User: One proline on the target, a carboxypeptidase regulatory-like domain-containing protein from Planctomycetia, is ringed by side chains from a 78-residue minibinder. How do the two fit together?

Target: MLYCKYAGVLVTAVACLAAAGCGGSGMPTTKVQGAVTFEGGPPPKPGDISFSLVEGTGAAGLPYRPGSGSFGTDGKFEVTSFEKGDGLLPGTYEVRITCLSAPPSQGPLAKLSYVPLDWEAENLVITGDESAITVDYDVPLNKNVRQ

Starting binder: GEESFFYYDKEAYERQIEYLKKILEENKDPDPELKILYNLLENYAYRIADDYEDSEDLIYEFKLLIDKFIDLIEERQQ

Modelled complex:
Amino acid sequence: MLYCKYAGVLVTAVACLAAAGCGGSGMPTTKVQGAVTFEGGPPPKPGDISFSLVEGTGAAGLPYRPGSGSFGTDGKFEVTSFEKGDGLLPGTYEVRITCLSAPPSQGPLAKLSYVPLDWEAENLVITGDESAITVDYDVPLNKNVRQ
Amino acid sequence: GEESFFYYDKEAYERQIEYLKKILEENKDPDPELKILYNLLENYAYRIADDYEDSEDLIYEFKLLIDKFIDLIEERQQ
Repeated sequence: MLYCKYAGVLVTAVACLAAAGCGGSGMPTTKVQGAVTFEGGPPPKPGDISFSLVEGTGAAGLPYRPGSGSFGTDGKFEVTSFEKGDGLLPGTYEVRITCLSAPPSQGPLAKLSYVPLDWEAENLVITGDESAITVDYDVPLNKNVRQ
Repeated sequence: GEESFFYYDKEAYERQIEYLKKILEENKDPDPELKILYNLLENYAYRIADDYEDSEDLIYEFKLLIDKFIDLIEERQQ
């Protein structure tokens, strides 16, 4: 029959929830959104946040790909894996935040990145038990950035 | 038609990123710059392949970053 998290779901001709409550892509993603701050304040420039699956932590048979989101100076982001804003499949993810003063080809990242190169966010675990989560990241500011 | 840049499909970009990942993994202790460059390359490749907000500028930067990544890998393996 149905598993516990879909109690009350009825099978209909238009129902697409039989496959673990998939989102718009048909994938069982959890929506992920949040905000990035730099030492408690706004990001100095628009940036990106990416989510890379830790090998061996994903469910077998799912077509994993990295998740990503963009943020402006308000720091807010929504994560996309397959369709805009759909979030992440279950697994453990390495989280990387990038915020650059210029295109990364233009010089050493130590002089372009507002995020210290040796800083890493904590991993994010997606259990698949929630339809949506909110996660925030506070990043140390690299003050040696070349403008 | 004109689905994506240069008739490359999504799988071609995914294969290129898989290749770059293997190169990174052969660098047994990659420094933070190499890891960040790989992450940027992966992000750019998926954005280009998905045709979201891609421009010729993003594709140009992607090609420059591949060269930079490979040069740094070779330098550090010496």

Reply: That proline, P104, meets the binder's second and third helices. The second also runs past the target's L109, L117, R96, P66 and R65. All structures and outcomes here are computed, not measured. Each trial makes substitutions in the reference, meaning the best binder so far.

User: Could P to E at position 32, with E to M at 42, boost affinity?

Reply: No, the prediction is weaker binding. Binder E32 keeps proline's contact with target L117, but loses D118 and sits near the like-charged E120. M42 rests on target P66 as glutamate does. Either substitution could be responsible.

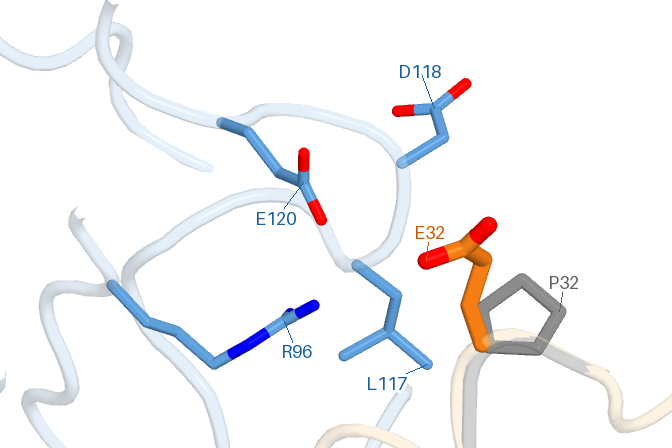
P to E at position 32 near target L117, D118 and E120, with the old binder laid onto the new pose (old side chain gray, new orange, target blue). Only one of the repeated predictions is pictured each time, with dashes for its possible hydrogen bonds; the description keeps to bonds found in a majority of the models.

User: Summarise the effect of E to F at position 18, L to K at 24 and Y to W at 44.

Reply: Reduced binding is predicted. W44 lies against target P104 as tyrosine does, and positions 18 and 24 make no steady target contact before or after. The contacts leave the decline unexplained.

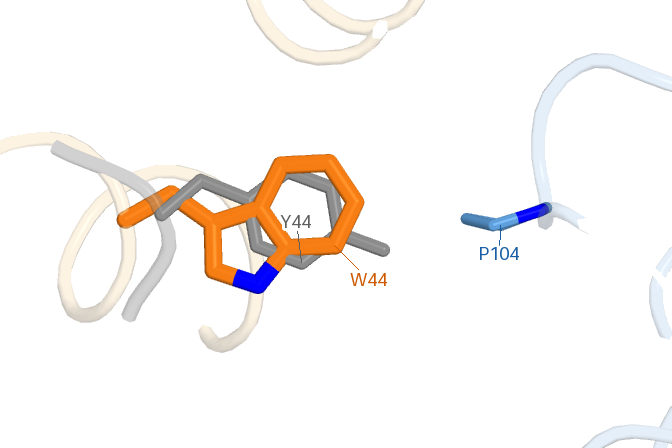
Y to W at position 44, beside target P104.

User: Is E to P at position 33, with L to F at 64, harmful or helpful?

Reply: Very harmful, as modelled. Binder E33 touches target L109 and hydrogen-bonds to its backbone; proline does neither. F64 reaches target P104 as well as S105, but the pose shifts. Losing the L109 anchor is a plausible cause.

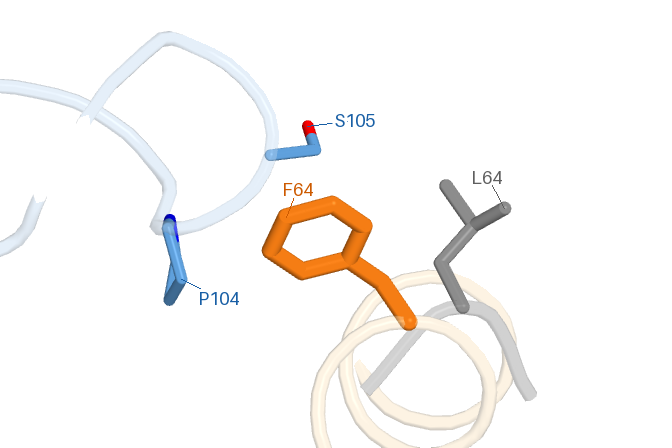
L to F at position 64, beside target P104 and S105.

User: Characterise the outcome of Y to N at position 7, E to M at 42 and Y to E at 52.

Reply: Predicted binding is impaired. Positions 7 and 52 have no steady target contact either way, and M42 still touches target P66. Lost charge at 42 might matter, but the contacts give no clear reason.

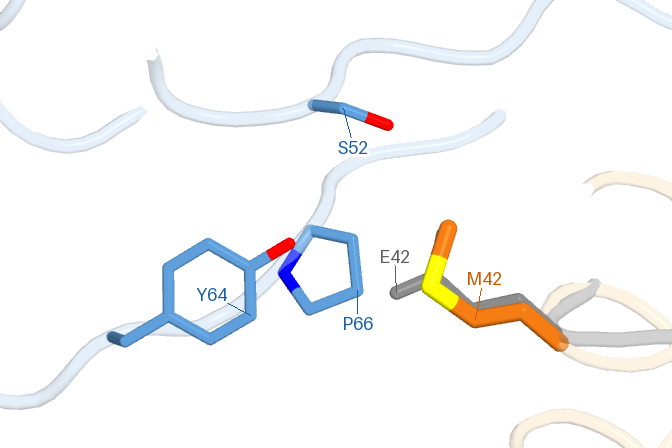
E to M at position 42, with target S52, Y64 and P66.

User: Could E to K at position 33, with Y to F at 46, strengthen binding?

Reply: No, predicted binding falls sharply. K33 gives up target L109, hydrogen bond included, and leans on L117. F46 keeps tyrosine's packing against target R65 and P66, so suspicion falls more on 33. Binder N39 also loses its hydrogen bond to target S50.

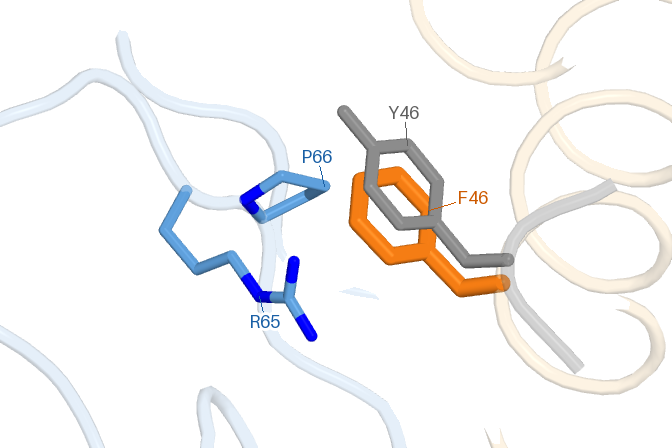
Y to F at position 46, beside target R65 and P66.

User: Sum up Y to P at position 52 with L to V at 64.

Reply: Binding is expected to drop. Position 52, in a loop, stays clear of the target. V64 adds target P104 to leucine's S105 contact, but binder E33 loses its hydrogen bond to target L109, and binder I36 slips off that leucine. That loosening may outweigh the gain.

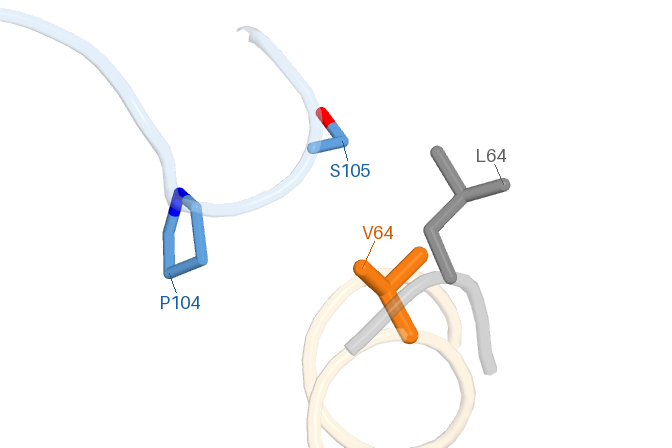
L to V at position 64, beside target P104 and S105.

User: Does P to A at position 32, with Y to R at 44, hurt or help?

Reply: It hurts predicted binding. A32 keeps target L117 but loses D118. R44 abandons tyrosine's contact with target P104, and the pose shifts. An aromatic ring probably suits that proline better than a flexible, charged chain.

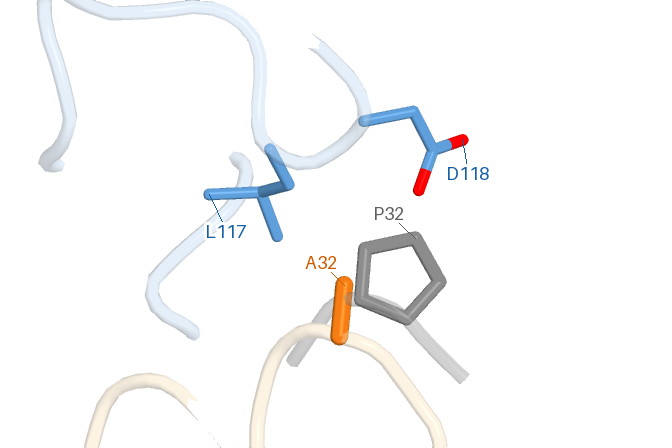
P to A at position 32, with target L117 and D118.

User: How would you characterise E to L at position 33, I to V at 36 and D to E at 50?

Reply: Predicted binding is badly impaired, with no reliable pose from which to read contacts. Leucine cannot make E33's side-chain hydrogen bond, valine shortens the group lying against target R96, L109 and L117, and glutamate lengthens the salt-bridge partner of target R65. Any could contribute.

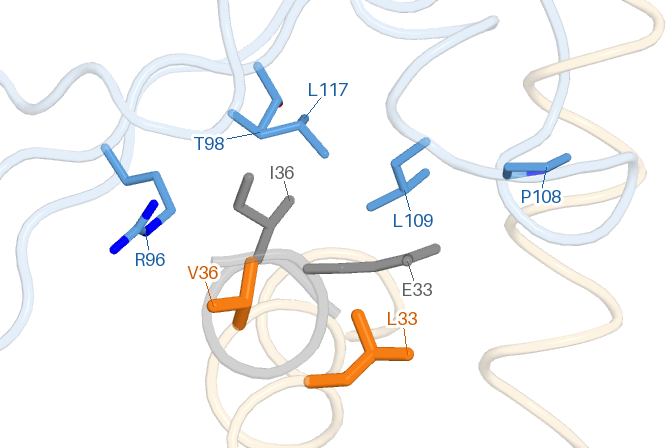
I to V at position 36 and E to L at 33, laid onto the earlier pose near target R96, L109 and L117.

User: Could I to R at position 36, Y to I at 44 and Y to R at 46 raise affinity?

Reply: No, the prediction is far weaker, and the binder's placement is uncertain. The arginines replace residues that lie against target R96 and R65, so repulsion is plausible. The ring against target P104 also goes.

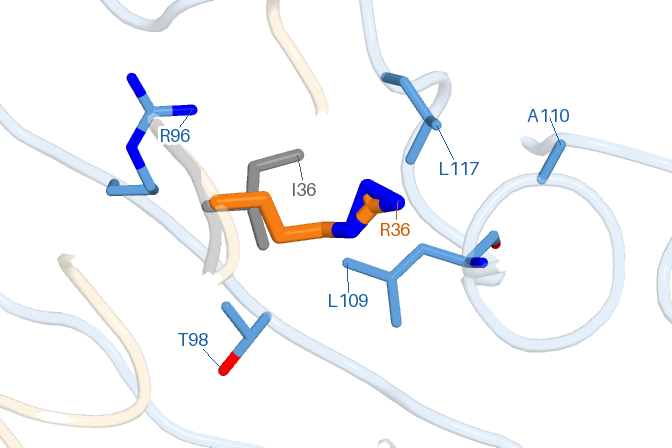
I to R at position 36, laid onto the earlier pose near target R96, L109 and L117.

User: Summarise P to E at position 32, N to D at 39 and Y to E at 52.

Reply: Predicted binding is enhanced, and all three substitutions enter the reference. D39 trades asparagine's hydrogen bond with target S50 for a salt bridge with R96. E32 again keeps target L117 while nearing E120, and E52 makes no steady contact. Both glutamates also appear in earlier losing trials, so the salt bridge is the likeliest explanation, though it is not tested alone.

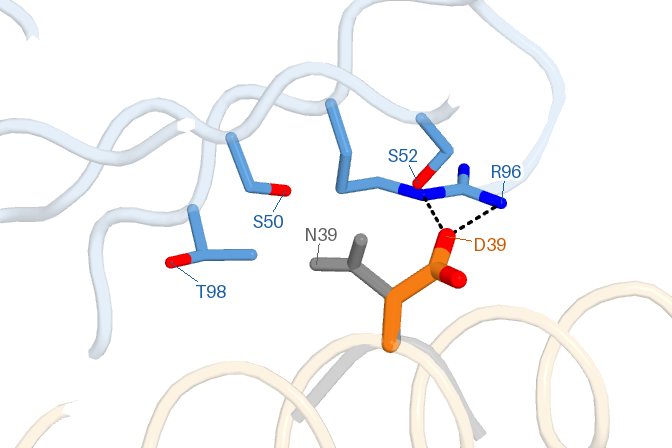
N to D at position 39, with target S50, S52 and R96.

User: Is E to D at position 14, with E to T at 61, harmful or helpful?

Reply: Very harmful in the prediction. Binder E61 touches target P103 and P104 and hydrogen-bonds to the side chain and backbone of S105. Threonine, perhaps too short, keeps none of this. D14 loses a glancing contact with target R65. The pose shifts, and binder L40 and Y44 leave P104.

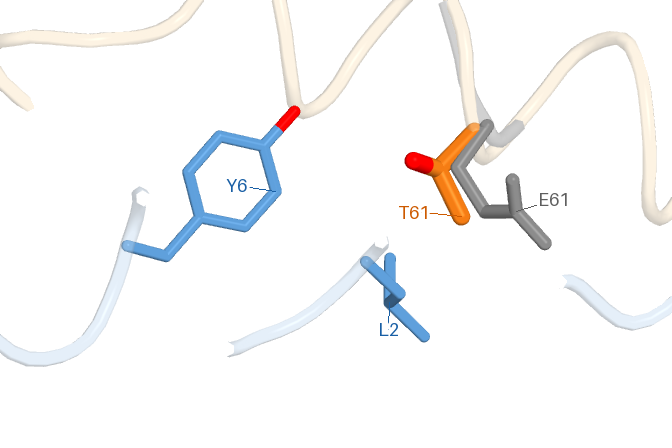
E to T at position 61, with the old binder laid onto the new pose and target L2 and Y6 drawn.

User: Characterise E to Y at position 14 with I to A at 17.

Reply: Predicted binding improves, and both carry forward into the reference. Where glutamate only grazes target R65, Y14 hydrogen-bonds to it, perhaps through its longer reach. Position 17 has no steady target contact either way. Binder E42 also gains hydrogen bonds to target S52 and Y64. Neither substitution can take sole credit.

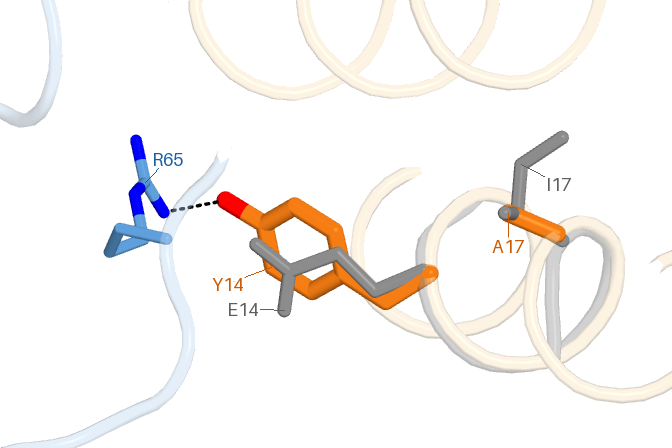
E to Y at position 14 and I to A at 17, with target R65.

User: Could E to Q at position 42, N to F at 43 and D to E at 50 tighten binding?

Reply: No, a large loss is predicted. Q42 loses glutamate's hold on target S52, Y64 and P66. F43 settles against target D48 and S68, which asparagine only brushes, and E50 keeps the salt bridge to target R65. Since glutamine is about glutamate's size, the charge at 42 may matter.

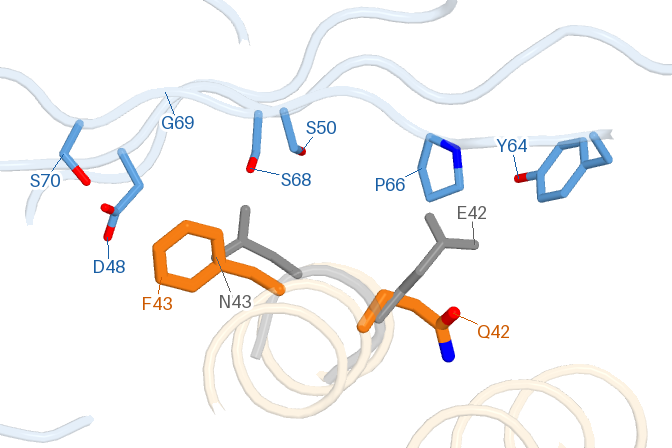
E to Q at position 42 and N to F at 43, with target D48, Y64, P66 and S68.

User: Sum up D to P at position 31 with E to M at 42.

Reply: Predicted binding is much reduced. Position 31 has no steady target contact before or after. M42 keeps target P66 but cannot replace the carboxylate's hydrogen bonds to S52 and Y64. The pose shifts, breaking the hydrogen bonds from binder Y14 and E33 too.

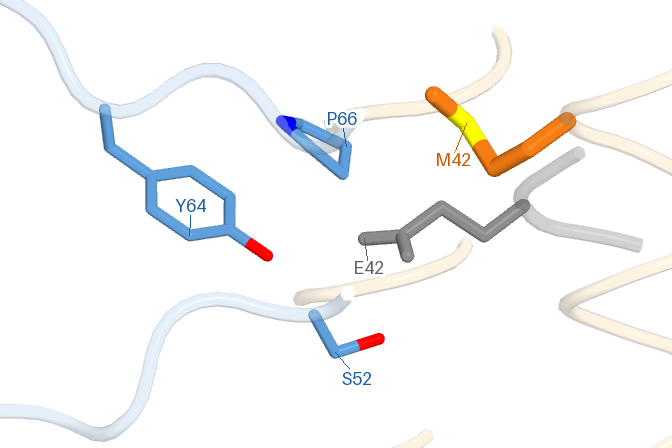
E to M at position 42, with target S52, Y64 and P66.

User: Do K to E at position 21, D to E at 39 and L to S at 65 hurt or help?

Reply: They hurt predicted binding greatly. Position 21 stays off the target, and E39 keeps the salt bridge to target R96. Binder S65 only skims target P104 and S105, which leucine covers, and binder E42 loses its hydrogen bonds. Both losses may contribute.

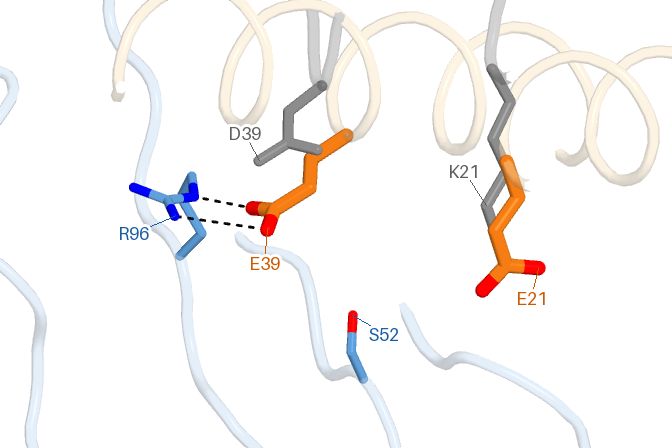
D to E at position 39 and K to E at 21, with target S52 and R96.

User: Characterise E to F at position 18 with E to M at 42.

Reply: Modelled binding is severely impaired. Position 18 makes no steady contact either way, while M42 again keeps only target P66. The pose shifts, and binder Y46 leaves target R65 and P66. This fits E42 helping to hold the second helix in place.

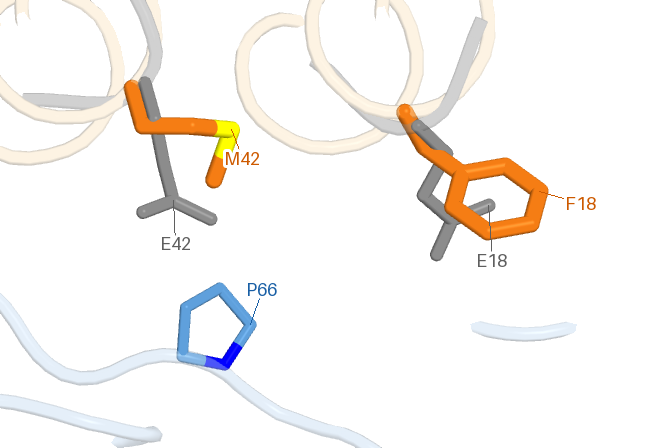
E to M at position 42 and E to F at 18, with target P66 and the old binder laid onto the new pose.

User: Could D to E at position 39, with E to M at 42, boost binding?

Reply: No, it likely falls steeply. E39 still touches target R96, but swaps the salt bridge for a hydrogen bond to S52. M42 has no steady contact at all. Losing both polar anchors probably explains it.

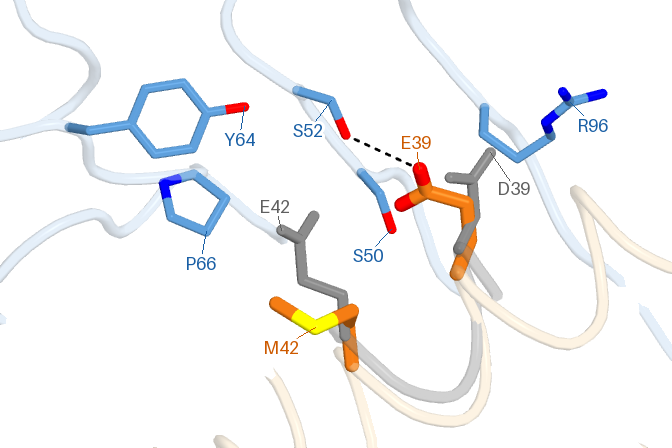
D to E at position 39 and E to M at 42, with target S52, Y64, P66 and R96.

User: Summarise Y to F at position 38 with L to S at 65.

Reply: Reduced binding is predicted. Neither ring at 38 holds a target contact. Binder S65 again only grazes target P104 and S105, suggesting that leucine's bulk is useful there. The pose shifts, and binder L37 leaves target L109.

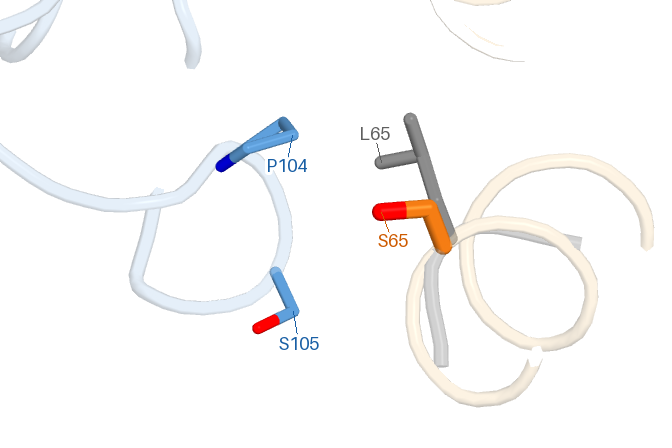
L to S at position 65, beside target P104 and S105.

User: Which design comes out best, and what does this target want?

Reply: The best keeps Y14, A17, E32, D39 and E52. It is predicted to bind better than the start, with a confidently modelled interface.

Final binder: GEESFFYYDKEAYYRQAEYLKKILEENKDPDEELKILYDLLENYAYRIADDEEDSEDLIYEFKLLIDKFIDLIEERQQ

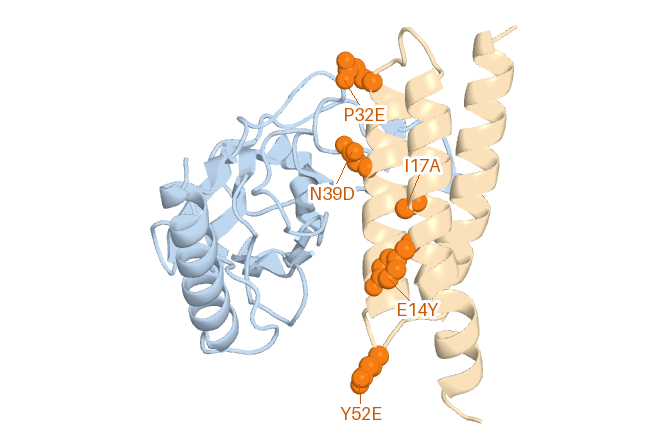
The final complex, with the target pale blue, the binder pale orange and side chains that differ from the start as orange spheres.

The predictions favor well-placed acids on the binder: D39 for target R96, D50 for R65, E42 for S52 and Y64, E33 for the L109 backbone, and E61 for S105. Binder Y14 adds a hydrogen bond to target R65, R47 pairs with target D48, and K68 hydrogen-bonds to the target backbone at P104 and G107.

They also favor nonpolar packing: binder I36 and L37 against target L109, L40, Y44 and L65 around P104, L64 on S105, and Y46 over R65 and P66.

Because substitutions come in groups, the cautions are inferences. Avoid replacing the binder's glutamates at 33, 42 and 61, lengthening D39, shrinking L65, or putting arginine at 36, 44 or 46.